# Designing a nanobody against a bacteriocin immunity protein

The target is a bacteriocin immunity protein from Streptococcus.

Target sequence: MDKRTEEILNKVYNLILDTEIHKNERDILLRYKTLLENTKNEQRVVMELSEALRQQAVSGIHSHKSMSPKVATFYKEIATYGELSKNLAQGLISFGITR

Starting nanobody, numbered sequentially along the chain: QVQLQESGGGLVQPGGSLRLSCAASGYLLGDNSMNWVRQAPGEGREWVSGINMSTGRTYYADSVKGRFTIARDNVKNTLYLLMDSLKSDDTAVYYCAREFPDDEGGDFGFYWGQGTQVTVSS

Modelled complex:
């Protein structure tokens, strides 16, 4: 597990412990915490977590359960993490192998 | 039925060390992930460290990394937190917490011990 993924796991743990997030958000975070700890493809699991949180927020509109502020902040961060990790892998290809 | 009992807390000066223990009854610690969580006065709970029993991997919050060590003794059915280079920011009640990956019970998905107070002051 790389350093960035461990930072994400730390944030997942603290969100799970937060009394102000929605139960459905906590349930998603608990599931993906376990997946993240046991996977060989952490980037894919983080991207799946991001999508699960987004879908939960969409499905909760009618019940006035928009994404919790702290979960929204985290969601923005893991979207950036996925883009950064993808760009680093592609950047190595761009810098090192095309010439 | 499941009981977790923390011990080893106390008053210590900055830079000092403590070893926290968590004794489990009713369960073997090796069947689920285990964690240390702390709560400072007037604050929410903060995850400190965890150990994945399936892989043996240990994880640490950035605020304690390099200073704290999580460990277990399967013979004694005991979880430890070795705390070095303690700072005033480490003052809190420390809980050990057992995860429920497949259960619907527990508080926030964990069984909690009663806690042990750690106070770091000069």
């Amino acid at each position: 597990m790389d350093k960035r993924t461990e930072e994400i796991l730390n944030k997942v743990y603290n969100l799970i412990l937060d009394t102000e997030i929605h139960k459905n958000e906590r349930d998603i975070l608990l599931r993906y915490k376990t997946l993240l700890e046991n996977t060989k493809n952490e980037q894919r699991v983080v991207m799946e977590l991001s999508e699960a949180l987004r879908q939960q927020a969409v499905s909760g509109i009618h019940s006035h359960k928009s994404m919790s502020p702290k979960v929204a902040t985290f969601y923005k961060e893991i979207a950036t993490y996925g883009e950064l990790s993808k760009n680093l892998a592609q950047g190595l290809i761009s810098f090192g192998i095309t010439r | 039925q499941v009981q977790l009992q923390e011990s080893g807390g106390g008053l210590v000066q900055p830079g000092g060390s403590l070893r926290l223990s968590c004794a489990a009854s009713g369960y073997l610690l090796g069947d689920n992930s285990m964690n240390w969580v702390r709560q400072a006065p007037g604050e929410g709970r903060e995850w400190v460290s965890g150990i994945n029993m399936s892989t043996g991997r240990t994880y640490y919050a950035d605020s304690v990394k390099g200073r704290f060590t999580i460990a277990r003794d399967n013979v004694k059915n005991t979880l430890y937190l070795l705390m070095d280079s303690l700072k005033s920011d480490d003052t809190a009640v420390y809980y050990c917490a057992r995860e429920f990956p497949d259960d619907e019970g527990g508080d926030f998905g964990f069984y909690w011990g009663q806690g042990t107070q750690v106070t770091v002051s000069s």

All structures and outcomes here are computed predictions, not measurements.

## The CDR loops and target E37 and N38

Does S33H/S54E compromise binding relative to the starting nanobody? No, it is predicted to roughly match it. In CDR1, S33 only grazes target E37, while the larger H33 rests against it. Position 54 in CDR2 makes no lasting contact as either serine or glutamate. The starting nanobody remains the incumbent, the best design so far.

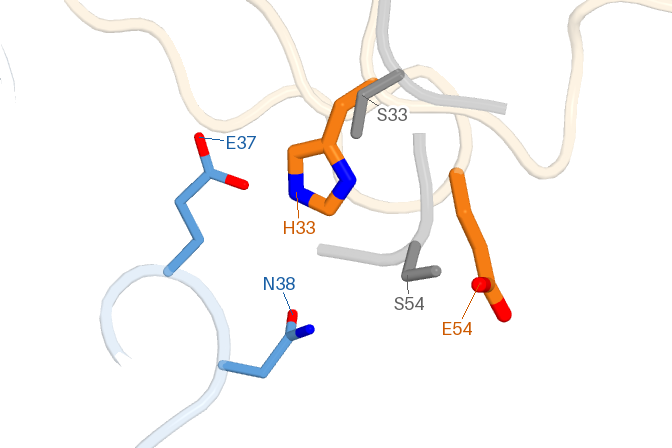
S33H/S54E near target E37 and N38, with old side chains in gray, new ones in orange and target residues in blue. In every panel, a dashed line is a polar contact in that particular model; a bond that most other predictions lack is treated as absent in the text.

Does S33D/F108A sacrifice binding strength? Yes, predicted strength drops sharply. D33 gains a salt bridge to target K33 but sits near the similarly charged E37. In CDR3, F108 lay against target T19 and R26, whereas A108 only brushes I16 and R26. Binder N52 also loses its hydrogen bond to target N38. Either substitution could be responsible, and neither is kept.

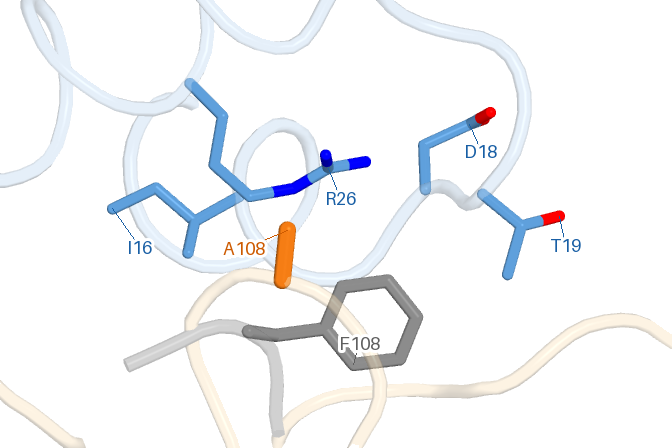
F108A beside target I16, D18, T19 and R26.

With S54E/T55N, would the nanobody become a poorer binder? No, it is predicted to be a better one. S54 had no stable contact and T55 scarcely reached target N38. Now E54 and N55 both hydrogen-bond to N38, N55 also bonds to the backbone of target E37, and binder N52 adds a bond to E37. The longer polar side chains appear to complete a network. This design becomes the incumbent.

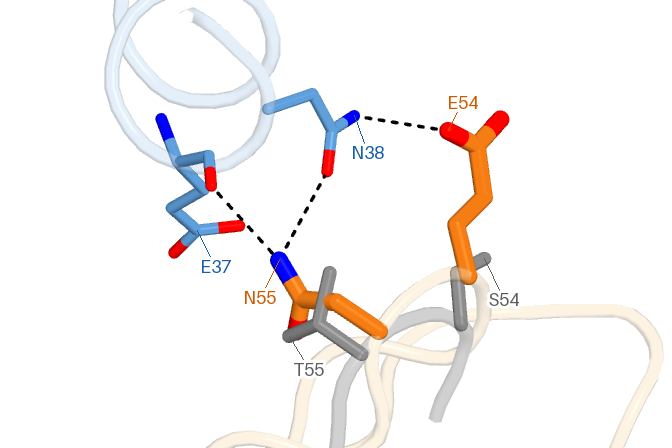
S54E/T55N with target E37 and N38.

Does S33H/F108G improve binding to the target? Yes, predicted binding improves. H33 lightly touches target K33 and T34 instead of E37. G108 gives up phenylalanine's packing against target L17, T19 and R26, and only skims I16 and R26. These contacts do not explain the gain, although glycine may let CDR3 adopt a more comfortable shape. Both substitutions join the incumbent.

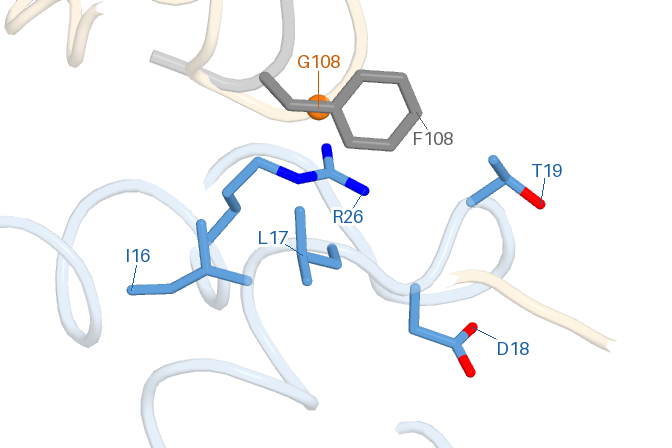
F108G beside target I16, L17, T19 and R26.

## CDR2 and the hydrophobic patch under CDR3

Does binding rise after N55S/G109L? No, it is predicted to fall steeply. In the incumbent, N55 bonds to target E37 and N38, and G109 just reaches target R26 and L30. Serine may be too short or leucine too bulky, but the design cannot be placed reliably on the target, so its contacts are unknown.

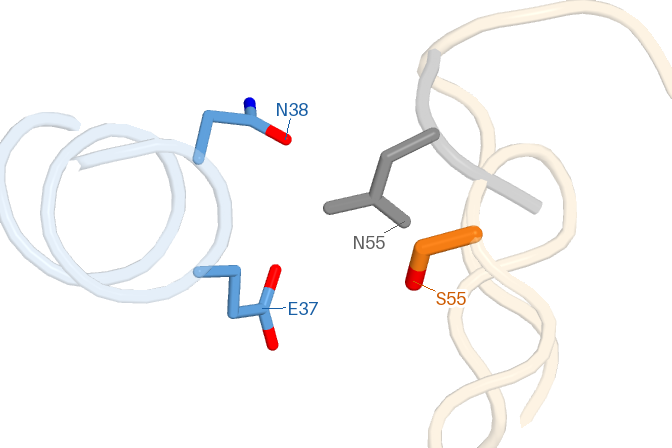
N55S with target E37 and N38.

Does N55D/F110Y compromise binding relative to the incumbent? Yes, severely, according to the prediction. Y110 covers target I16 and L17 as phenylalanine did. D55, however, loses hold of the target, and the hydrogen bonds from binder N52 and E54 vanish too, although binder R57 picks up bonds to E37 and N38. Aspartate lacks asparagine's side-chain donor and brings negative charge toward E37, a plausible cause that is not separated from F110Y.

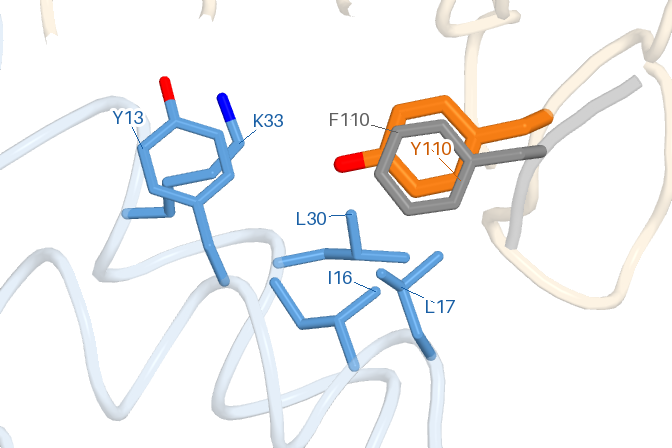
F110Y among target Y13, I16, L17, L30 and K33.

Does N55Y/F110I sacrifice binding strength? Yes, a great deal of predicted strength is lost. A large ring replaces the amide that bonded to target E37 and N38, and a smaller, branched side chain replaces the ring on target I16 and L17. Either could spoil the fit, but no dependable arrangement emerges to show how.

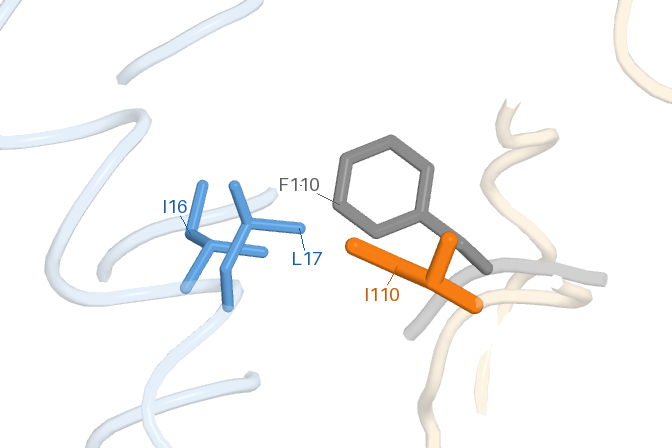
F110I with target I16 and L17.

## Charged and polar contacts along the target helices

With H33D/D103E/G108A, would the nanobody bind more poorly? Yes, it is expected to be much poorer. D103 formed a salt bridge with target K23, while the longer E103 finds no steady partner. In place of glancing contacts, D33 pairs with target K33, close to negatively charged E37, and the A108 backbone bonds to target R26. Binder R45 leaves target L17. The new bonds apparently fail to offset the costs.

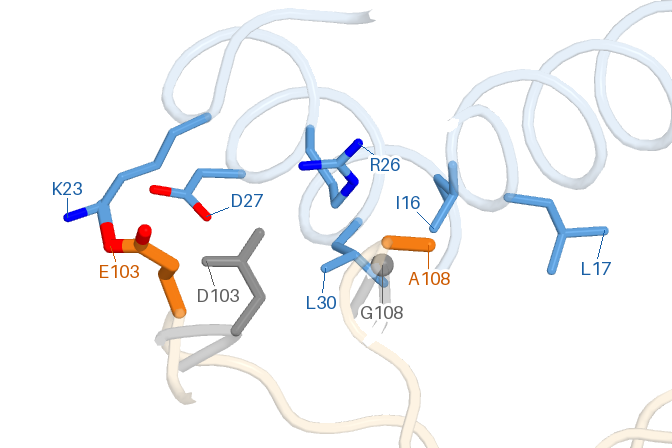
D103E/G108A near target I16, K23, R26 and D27.

Does N52L/E104Q improve binding? No, it makes predicted binding far worse. Leucine rests on target E37 but cannot make asparagine's hydrogen bonds to E37 and N38, and the bonds from binder E54 and N55 disappear as well. Position 104 has no stable contact before or after. This suggests that N52 supports the CDR2 network, though an indirect effect of E104Q remains possible.

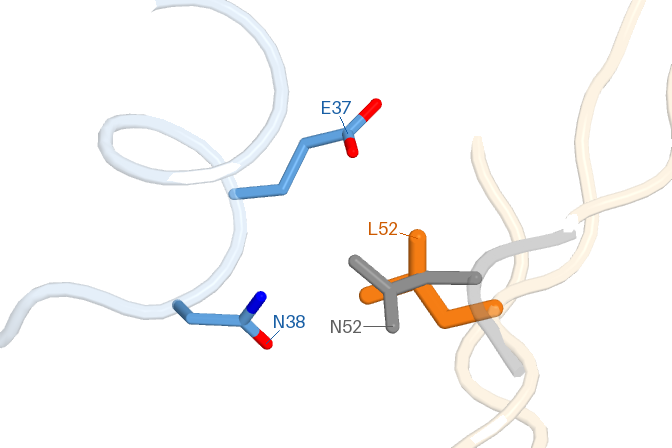
N52L beside target E37 and N38.

Does binding rise after H33Q/E99Q? No, the prediction is a large fall. H33 touched the target only lightly, whereas E99 formed a salt bridge with target K33, which neutral glutamine cannot do. Losing that charge is a reasonable suspect, but the complex is too uncertain to reveal the new contacts.

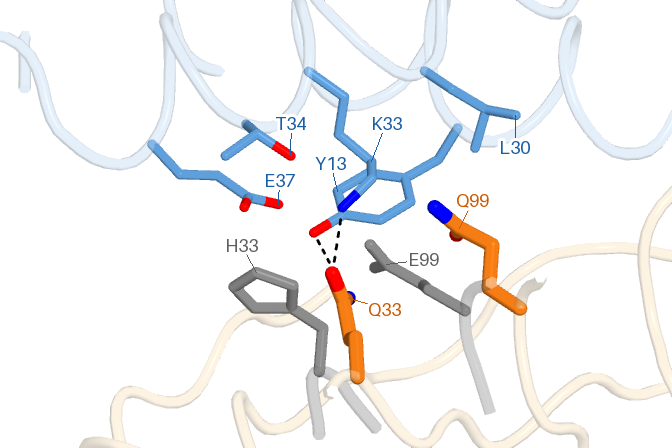
H33Q/E99Q with target L30, K33, T34 and E37.

## Packing around CDR3 and binder Y59

Does G108L/F110T compromise binding? Yes, modelled binding suffers badly. Leucine adds bulk where glycine scarcely met target I16 and R26, and small, polar threonine replaces the ring covering target I16 and L17. Threonine seems a poor partner for that greasy patch, but no trustworthy binding geometry is available to check.

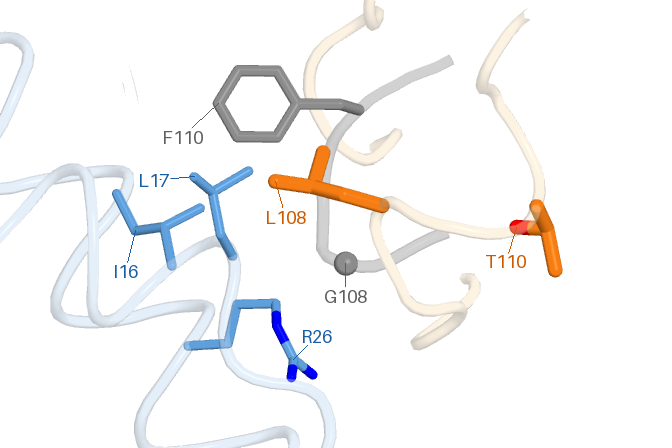
G108L/F110T with target I16, L17 and R26.

Does Y59T/E99D sacrifice binding strength? Yes, the predicted loss is large. Y59 lay against target L9 and E37 and bonded to the E37 backbone, while T59 merely grazes target Y13. D99 retains the salt bridge to target K33, but the nanobody shifts and its N52 loses its hydrogen bonds. Shortening these side chains may pull the interface out of register.

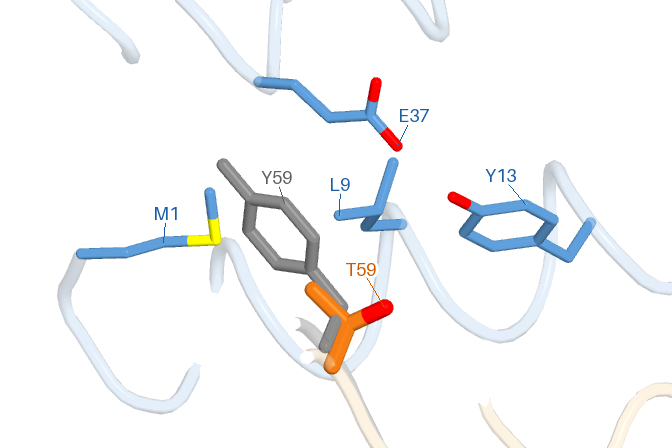
Y59T among target M1, L9, Y13 and E37.

With only D103E/G108A, would the incumbent become a poorer binder? Yes, a far poorer one in the prediction. E103 again loses the salt bridge to target K23, and A108, like glycine, just brushes target I16 and R26. Several CDR2 hydrogen bonds also disappear. The pair is therefore damaging even without H33D, though the share of each substitution is unresolved.

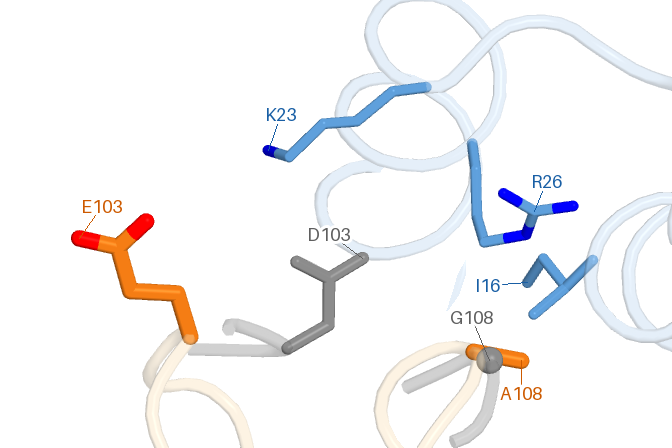
D103E/G108A near target I16, K23 and R26, with the old binder laid onto the new pose.

Does D103W/G108Y/F110I improve binding? No, computed binding is much weaker. The design removes the charge paired with target K23, adds bulky rings to CDR3 and takes away the ring on target I16 and L17. Its position on the target is uncertain, leaving no new contacts to interpret.

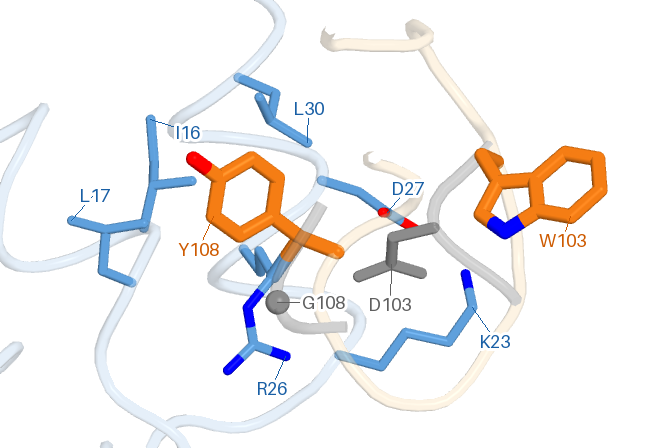
D103W/G108Y with target I16, K23, R26 and D27.

Does binding rise after E54N/Y59E/G108I? No, it is expected to fall a long way. N54 shortens a side chain that bonded to target N38, E59 puts an acid where tyrosine lay against target L9 and E37, and I108 replaces flexible glycine. Repulsion from E37 could contribute, but the design settles into no convincing placement.

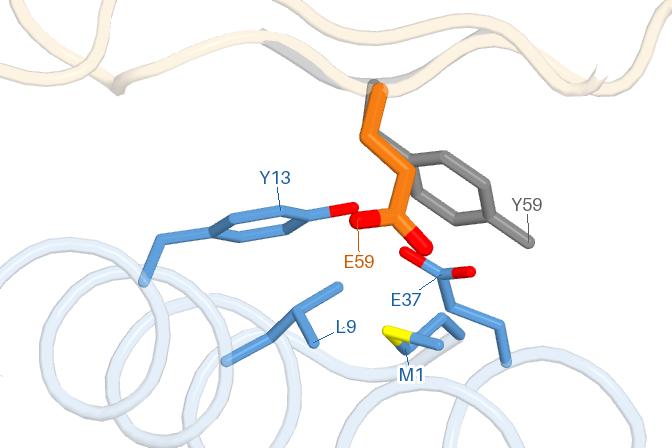
Y59E near target M1, L9, Y13 and E37, with the variant laid onto the earlier design's pose.

## CDR3 near target D27 and CDR2 near target L9

Does M53H/P101F/G105T compromise binding relative to the incumbent? No, it is a predicted improvement. P101 had no steady contact, but F101 lies across target D27, L30 and R31. Positions 53 and 105 still make no lasting contact. Binder H33 settles on target T34, binder E99 reaches target L30, and binder D107 takes over the K23 salt bridge from D103. A ring covering leucine and the carbon stalk of arginine plausibly helps, though its effect is not isolated. All three substitutions enter the incumbent.

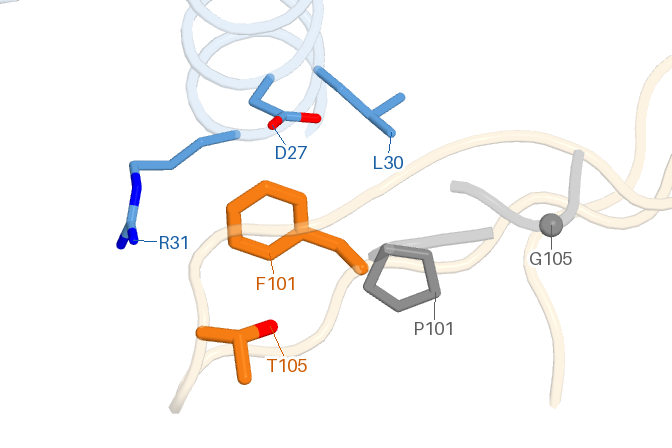
P101F/G105T with target D27, L30 and R31.

Does N52Q/E54L/Y59R sacrifice binding strength? Yes, predicted strength declines. Q52 rests on target E37 without asparagine's hydrogen bonds, L54 loses the bond to target N38, and binder N55 lets go of the E37 backbone. R59 keeps tyrosine's packing on target L9 and E37 and adds a bond to N10, apparently too little to make up for the thinner network.

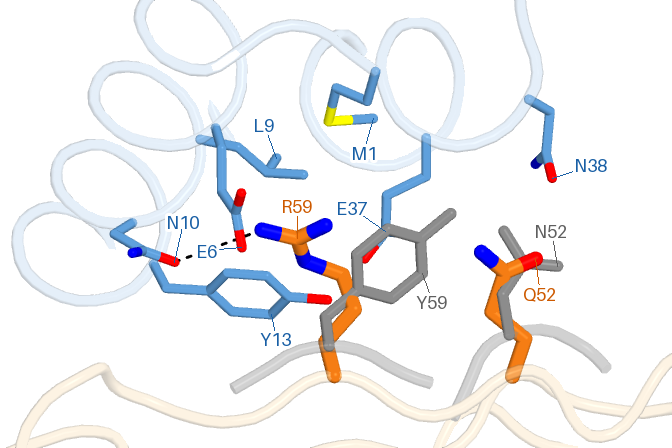
N52Q/Y59R among target L9, N10, E37 and N38.

With N55A/F101Y/G108R, would the nanobody become a poorer binder? Yes, a much poorer one is predicted. A55 cannot make asparagine's side-chain bonds to target E37 and N38. Y101 leaves target D27, L30 and R31, and R108 occupies that surface instead. The incumbent's G108 backbone bonded to target K23 and D27, but R108 keeps only the D27 bond. Arginine may displace the ring, although any of the substitutions could contribute.

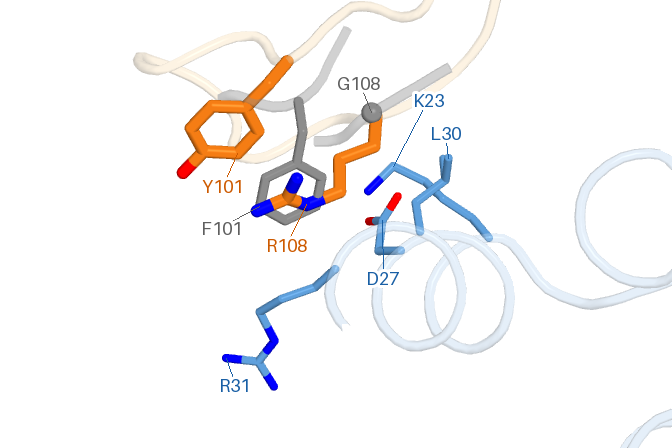
F101Y/G108R near target K23, D27, L30 and R31.

Does Y59R/G108R improve binding? No, modelled binding is far worse. R59 lies against target E6 and L9 and bonds to N10 and the E6 backbone, but gives up tyrosine's contact with E37. R108 trades glycine's backbone bonds for packing on target L30 and R31, where its positive charge may be unwelcome. Binder N52 also loses its bond to E37. Neither substitution is kept.

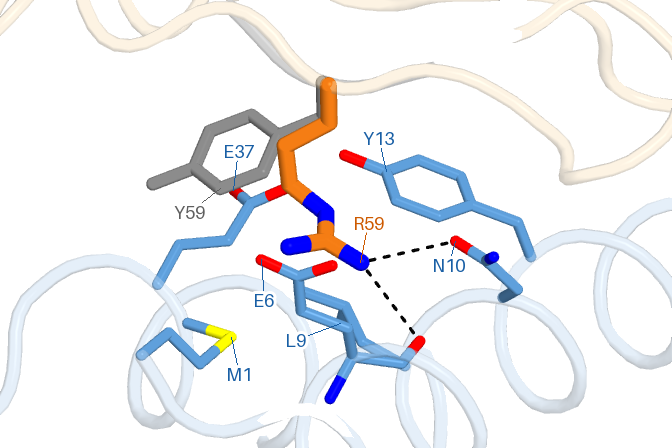
Y59R among target E6, L9, N10 and E37.

## The whole interface

The best design carries S33H/M53H/S54E/T55N/P101F/G105T/F108G. It is predicted to bind far better than the starting nanobody, and its interface is modelled with confidence.

Final sequence: QVQLQESGGGLVQPGGSLRLSCAASGYLLGDNHMNWVRQAPGEGREWVSGINHENGRTYYADSVKGRFTIARDNVKNTLYLLMDSLKSDDTAVYYCAREFFDDETGDGGFYWGQGTQVTVSS

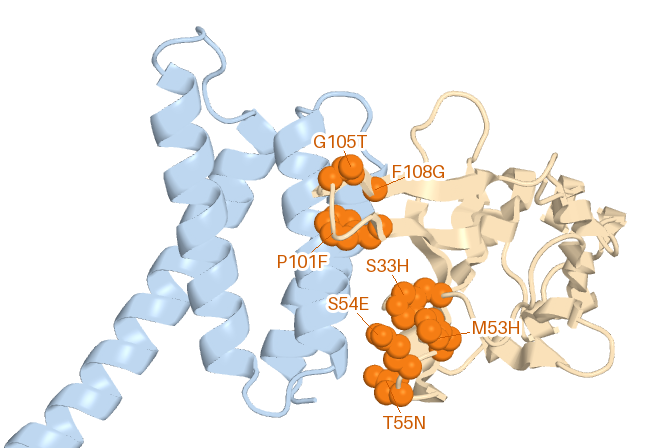
The final complex, with the target in pale blue, the binder in pale orange and side chains that differ from the start as orange spheres.

What does this target want from a binder? The predictions favor a polar CDR2, with N52, E54 and N55 forming hydrogen bonds around target E37 and N38, and aromatic Y59 against target L9 and E37. In CDR3 they favor phenylalanines at 101, over target D27, L30 and R31, and at 110, over target I16 and L17. Acidic E99 and D107 meet target K33 and K23, and glycine at 108 bonds through its backbone to target K23 and D27.

The framework carries part of the interface too: binder V37, R45 and W112 surround target L17, W47 rests on target N10 and Y13, and K65 pairs with target E6.

The predictions disfavor designs that replace the asparagines at 52 and 55, put aspartate at 33, enlarge G108, or alter Y59, E99, D103 or F110. Because these substitutions come in combinations, each warning is an inference. Keeping a charge or gaining a single bond is no guarantee of better predicted binding, especially when the surrounding hydrogen bonds come apart.